Q: What is the target?

A: A phosphohydrolase from Eubacteriales, possibly just one domain of it.

Q: The target sequence is: MLLGTLKKDREIKALLHCADNQLDAMGYTEHSFRHVSIVCQRVEKILAAVGCDEKEIEIGKIAGFLHDLGNCVNRKDHAHSGAILAYTLLVKKGMNYADAARVMEAIGNHDEETGQVASKLSAALILADKSDVHRTRVRKLKISQDGLVDKDDIHDRVNYAVVMSDIAIDKDAGQIKFLFQIDTGICTAMDYFEIFLDRMKMCKKAAEYLGFEFMLEINDYRLA

The starting minibinder is: GISEALFYRILMNLFKVTDSQKAEARRLMEEAEEKLAEAGGDDEKEEAVYEEFERKLRRLVNQ

The predicted pose of the binder on its target:
Amino acid sequence: MLLGTLKKDREIKALLHCADNQLDAMGYTEHSFRHVSIVCQRVEKILAAVGCDEKEIEIGKIAGFLHDLGNCVNRKDHAHSGAILAYTLLVKKGMNYADAARVMEAIGNHDEETGQVASKLSAALILADKSDVHRTRVRKLKISQDGLVDKDDIHDRVNYAVVMSDIAIDKDAGQIKFLFQIDTGICTAMDYFEIFLDRMKMCKKAAEYLGFEFMLEINDYRLA
Amino acid sequence: GISEALFYRILMNLFKVTDSQKAEARRLMEEAEEKLAEAGGDDEKEEAVYEEFERKLRRLVNQ
């Protein structure tokens, strides 16, 4: 099973388009694929750093590609609904049962409220997904020429504040680091606490599962 | 408003909060938010609220 084949699949494309429409009537499909592309890239980077082979990395990238599929059903519980749907689709398209089950586990565990770290794949997916905090995650309808229009949505405030996000992996030091550059005038430290406490705890556990120390750097300040 | 240095000190201490300390950290945050609402956008009053929150948070995580 190859990610390139799934990217061309008409059934999967239709479901991912449906997922985007459920979240926003404007349907910015180009922007929807940005997050997925970054998650796939970062899953690959993390799994390669822990010594996974090409087959294992490909399975992880497939999990990254499909991780938000459950939004086509409902935003609530999207990790669980997406996991089951991904398994069914992958088996239907000829993926080995054991490999499809590994994708299901990774997707089902990626949400910080309901998931847990249970494998290299779920650990890598959690780290990759939670590292993509960025202003391009905010839908264009919520952005005016003067900045964020609706400041009541804490997720939008936190994402809009982030002007650069990346990961750095130091295999020799055994460290996985999130690198954020933020505009401190857009969201408060309390906003960061509300979003980040559970997320960072999960990322710390995921990094430790892979044998790495988790580190966070915001505007060049080391916070962990 | 909040000074940049104070902002990062608060974040540094928030990263030290353990599972057993989470409820108290949230209570301190809610207290600070109430006091910020009472400050009415006054920069000097807001900075004082953040300084008090940082102090309490630092004491909590250094127990």

Where does it sit?

A: Against target helices bearing Met190, Phe193 and Leu197, and nearby strands and loops bearing Leu216 and Leu223. Residues numbered up to 63 here are the binder's; higher numbers are the target's. All structures and binding outcomes come from computation, not experiment.

Q: What does M12A/R26H do?

A: It gives a better predicted binder, which becomes the incumbent. In helix 1, Ala12 only grazes Leu223, where methionine packed. In helix 2, His26 trades arginine's salt bridge with Glu194 for packing on Leu197 and a hydrogen bond to Asp198. Val17's backbone also gains a hydrogen bond to Lys201. Neither substitution can be credited separately.

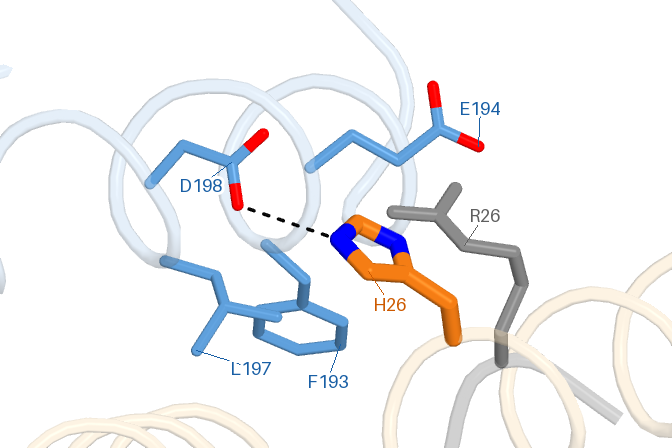
R26H near Phe193, Glu194, Leu197 and Asp198, with the old side chain gray, the new orange and target residues blue. In every panel, a dashed line is a polar contact in that particular model; the text goes by what most predictions agree on, which may be fewer bonds.

Q: And I10M/F15D?

A: Predicted binding is far weaker, with no reliable pose. In the incumbent's helix 1, Ile10 rests on Phe193, and Phe15 on Phe214, Leu216 and Leu223. Burying aspartate's charge in that oily patch is probably costly.

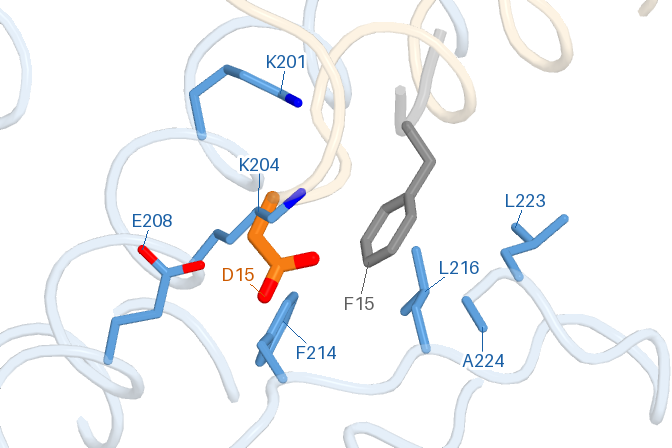
F15D on the incumbent's pose, near Phe214, Leu216 and Leu223.

Q: How does F7Y/L14F fare?

A: It is a much poorer predicted binder and finds no convincing placement. Helix 1's Phe7 fits among Ile182, Thr184, Ala189, Tyr192 and Phe193, while Leu14 meets Phe193. An added hydroxyl or a bulkier ring may crowd these spots.

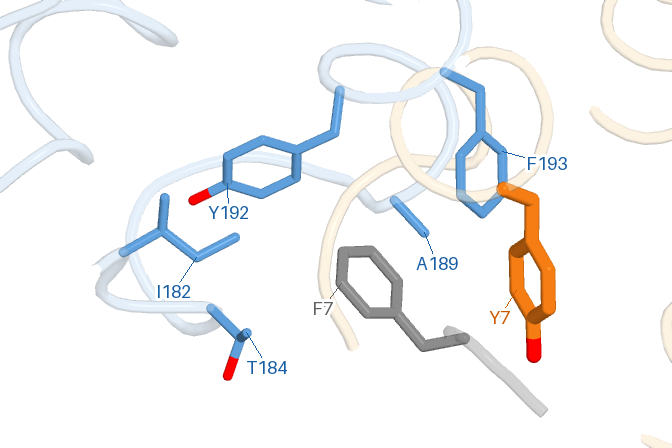
F7Y on the incumbent's pose, near Ile182, Ala189, Tyr192 and Phe193.

Q: What about E4D/L14R/M29F?

A: Predicted binding is much weaker, and the pose uncertain. Glu4 only brushes Tyr221, so suspicion falls elsewhere. Arg14 brings charge beside Phe193, and a rigid ring replaces helix 2's flexible Met29, which lies across Met190, Phe193, Glu194 and Leu197.

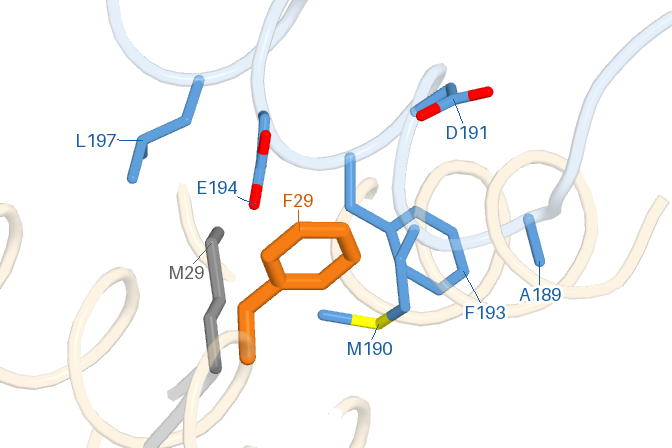
M29F on the incumbent's pose, near Met190, Phe193, Glu194 and Leu197.

Q: And F15D/Y50F?

A: This is a far poorer predicted binder, without a dependable pose. Helix 3's Tyr50, which covers Ala189, Met190 and Phe193, loses only a hydroxyl. Aspartate in Phe15's hydrophobic patch is again the likelier cause.

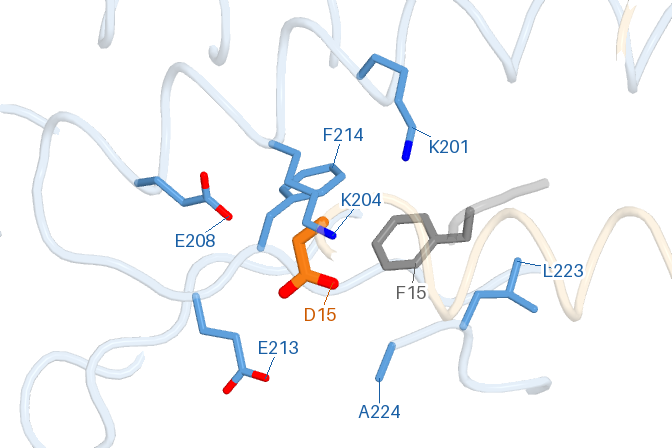
F15D on the incumbent's pose, near Phe214, Leu223 and Ala224.

Q: What happens with V17D/K22H?

A: Predicted binding becomes far weaker, and no clear pose emerges. Loop residue Val17 lies against Leu197, and helix 2's Lys22 pairs with Asp198. The candidate removes that salt bridge and puts charge beside a leucine, plausibly a poor exchange.

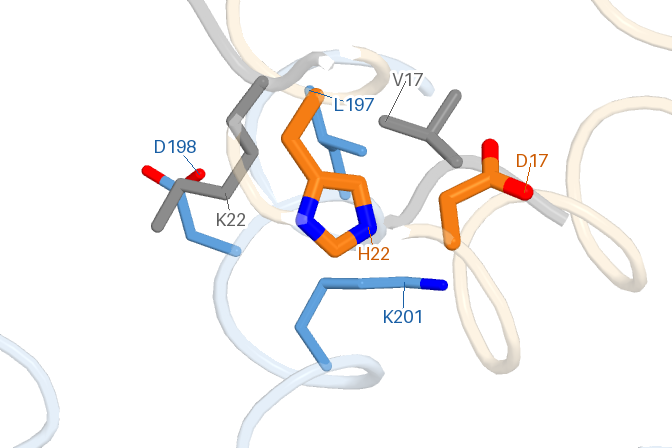
V17D/K22H on the incumbent's pose, near Leu197, Asp198 and Lys201.

Q: How about L11P/D19E?

A: They make a much poorer predicted binder, with no settled placement. Leu11 bridges Phe193 and Leu223, and proline, lacking a backbone NH, probably disrupts helix 1. Glutamate preserves the charge that pairs helix 2's Asp19 with Lys205.

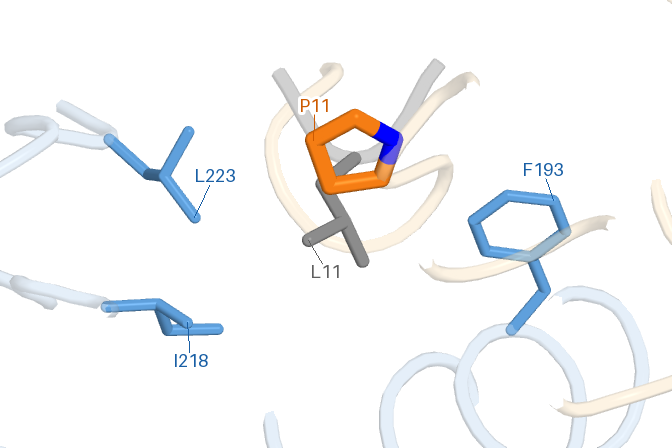
L11P on the incumbent's pose, near Phe193, Ile218 and Leu223.

Q: And F15W/D19F?

A: Predicted binding is essentially unchanged, so the incumbent stays. Trp15 keeps Phe214, Leu216 and Leu223, adds Met200 and Ala224, and hydrogen-bonds to Lys201 through the backbone. Phe19 loses the Lys205 salt bridge and makes no lasting contact. Gain and loss may cancel.

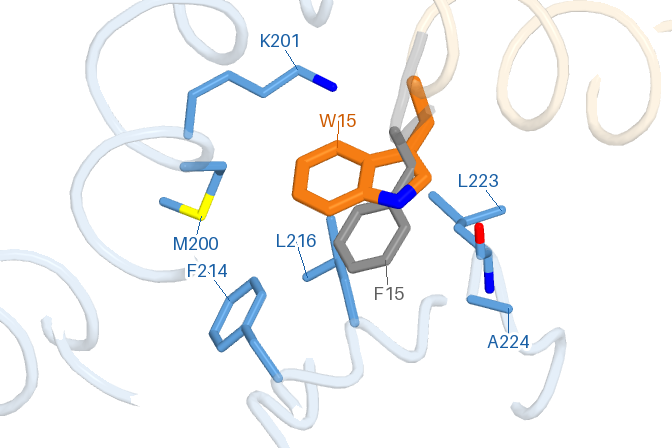
F15W near Met200, Phe214, Leu216 and Leu223.

Q: What does Y8M/M29W give?

A: A far poorer predicted binder, whose position is unresolved. Helix 1's Tyr8 lies on Ile218 and Tyr221 and hydrogen-bonds to Asn219, a combination methionine is ill suited to. Tryptophan may also be too bulky for Met29's place by Met190 and Phe193.

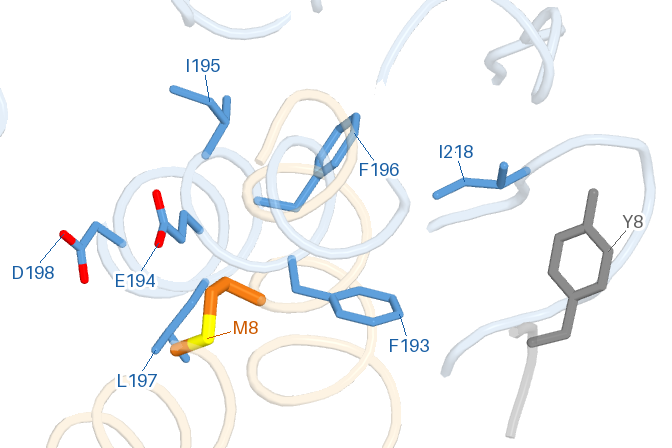
Y8M on the incumbent's pose, with Phe193, Phe196 and Ile218.

Q: And L14Y/V17Q/A25V?

A: Predicted binding is much weaker, with no trustworthy pose. Leu14 meets Phe193, Val17 meets Leu197, and helix 2's Ala25 just reaches Leu197. All three grow, and two become more polar, which may spoil a close hydrophobic fit.

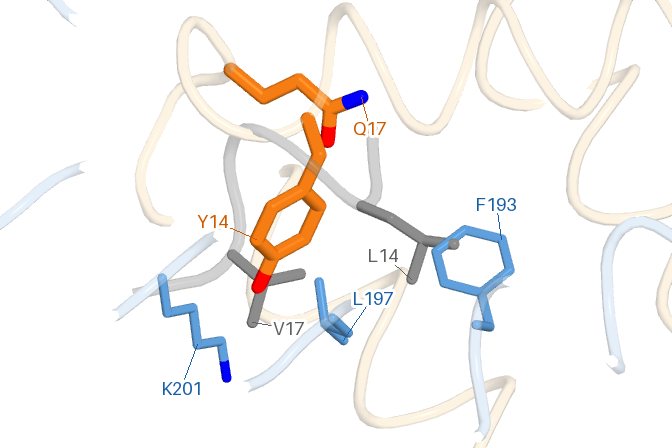
L14Y/V17Q near Phe193, Leu197 and Lys201.

Q: How does I2K/Y8W/L14F compare?

A: It is a much poorer predicted binder and cannot be placed reliably. Loop residue Ile2 only skims Ala189 and Phe193. Tryptophan removes Tyr8's hydroxyl, a likely partner for Asn219, and Phe14 again puts a ring where leucine fits against Phe193.

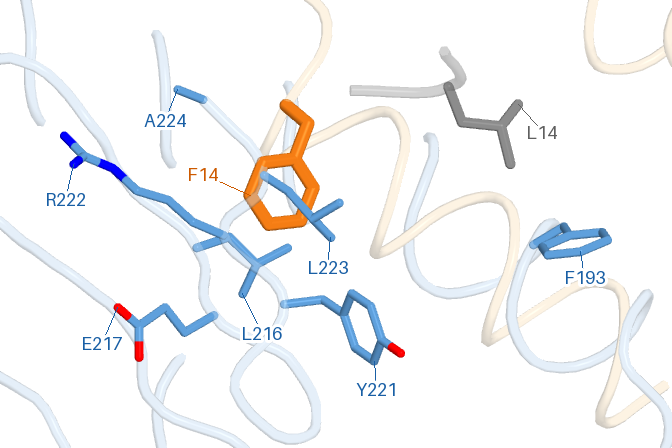
L14F on the incumbent's pose, with Phe193, Leu216 and Leu223.

Q: What about F7M/F15H?

A: Predicted binding is far weaker, leaving the pose in doubt. Methionine lacks the flat ring Phe7 sets against Tyr192 and Phe193, and histidine is probably too polar for Phe214, Leu216 and Leu223.

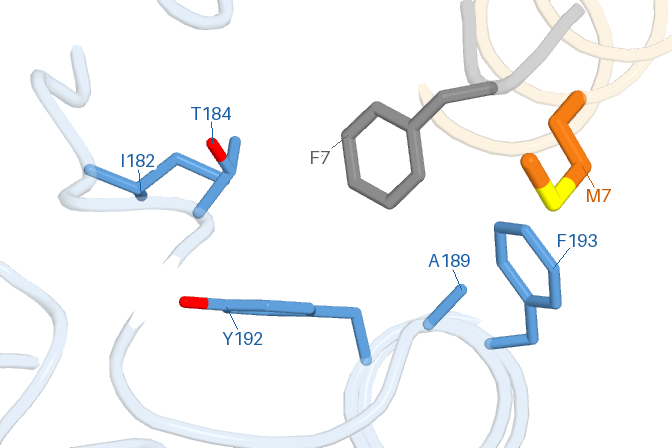
F7M on the incumbent's pose, near Ile182, Tyr192 and Phe193.

Q: And A32T/E33R?

A: This better predicted binder takes over as incumbent. In helix 2, Thr32 reaches Met190, which alanine did not steadily touch. Arg33 keeps glutamate's packing on Met190, hydrogen-bonds to its backbone and forms salt bridges with Asp191 and Glu194. Matching those acids plausibly outweighs repulsion from nearby Arg157.

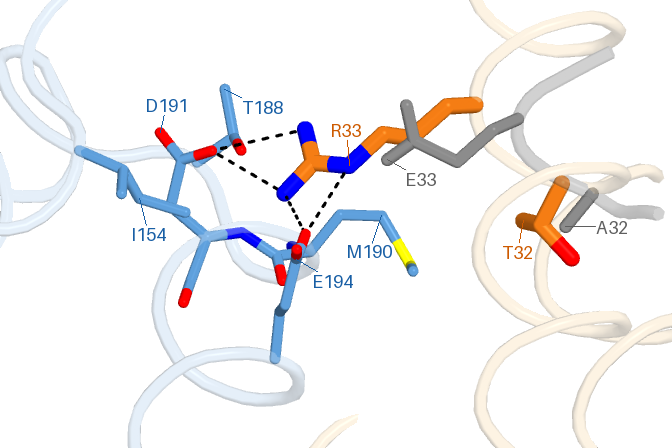
A32T/E33R near Met190, Asp191 and Glu194.

Q: What comes of E4D/F7Y/L14W?

A: Predicted binding is much weaker. Position 4 has no stable contact either way. Tyr7 keeps Ala189 and meets Thr184 but loses Tyr192, Phe193 and Ile218, while Trp14 shifts from Phe193 to Leu197. Both let go of Phe193, suggesting that the larger side chains fit badly.

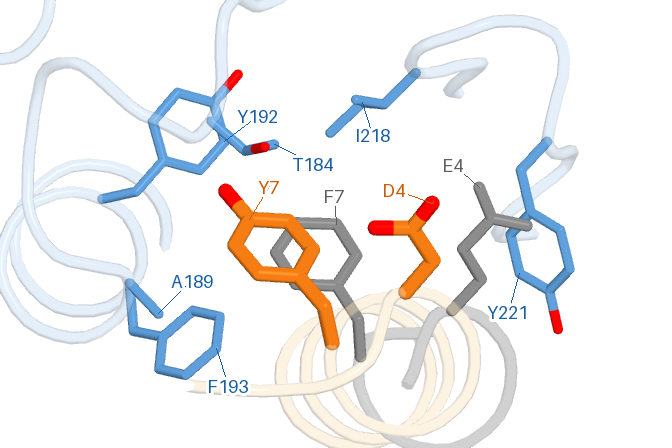
E4D/F7Y with Thr184, Ala189, Tyr192 and Phe193.

Q: And F7G/T18V/R33V?

A: The candidate is a far poorer predicted binder, lacking a credible pose. Glycine vacates Phe7's pocket, and valine cannot make Arg33's salt bridges. Loop residue Thr18 hardly meets Lys201, so it probably matters less.

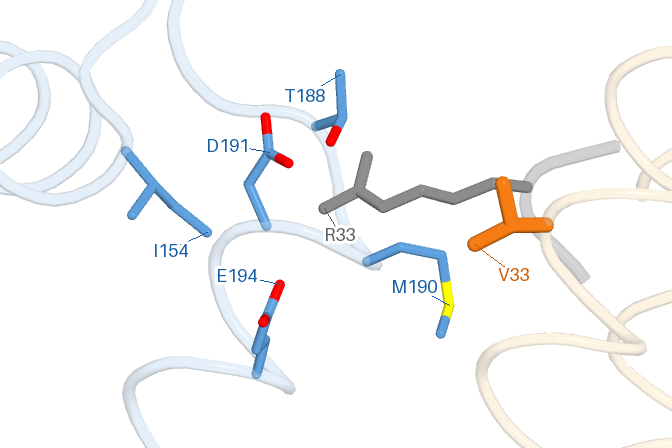
R33V on the incumbent's pose, near Met190, Asp191 and Glu194.

Q: How does L6R/F15M/K22M fare?

A: Predicted binding is stronger, making this the incumbent. Position 6, in helix 1, holds no steady contact before or after. Met15 keeps Met200 and Phe214, exchanging Ala224 for Leu216 and Leu223. Met22 swaps the Asp198 salt bridge for packing on Leu197, Asp198 and Lys201, and Leu11 gains Phe196. Flexible nonpolar chains may follow this surface better, though no substitution is isolated.

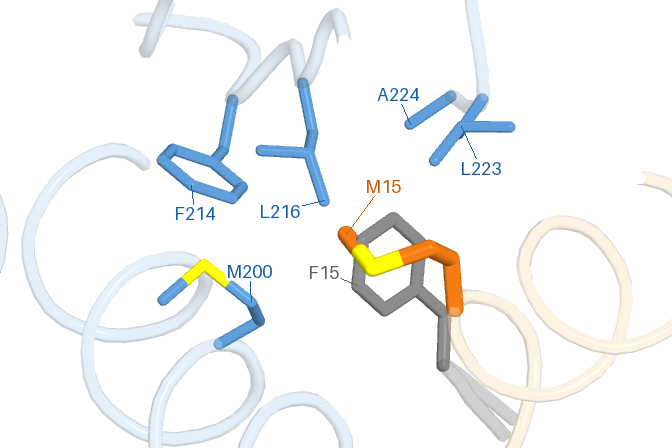
F15M near Met200, Phe214, Leu216 and Leu223.

Q: Which design is best overall?

A: The one carrying L6R/M12A/F15M/K22M/R26H/A32T/E33R, a far better predicted binder than the start, with a confidently modelled interface: GISEARFYRILANLMKVTDSQMAEAHRLMEETREKLAEAGGDDEKEEAVYEEFERKLRRLVNQ

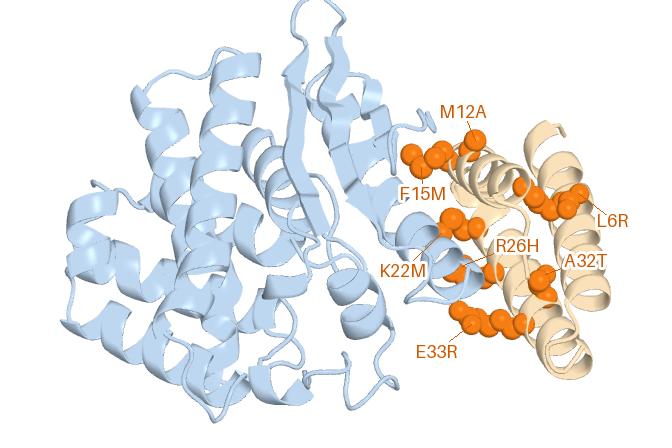
The final complex, target pale blue and binder pale orange, with side chains differing from the start as orange spheres.

Q: What does this target want from a binder?

A: The predictions favor a hydrophobic core around the target's Phe193, built from the binder's Phe7, Ile10, Leu11, Leu14, Met29 and Tyr50, with Tyr8 hydrogen-bonding to Asn219. Position 15 suits a sizeable nonpolar side chain, such as methionine, phenylalanine or tryptophan. Val17, Met22 and His26 cover Leu197. At the rim, Arg33 complements Asp191 and Glu194, while Asp19 pairs with Lys201 and Lys205.

They disfavor charge on the hydrophobic patches, proline in helix 1, replacing Phe7 or Tyr8, and aromatic rings at 14 or 29. Every candidate combines substitutions, so these single-position preferences remain inferences.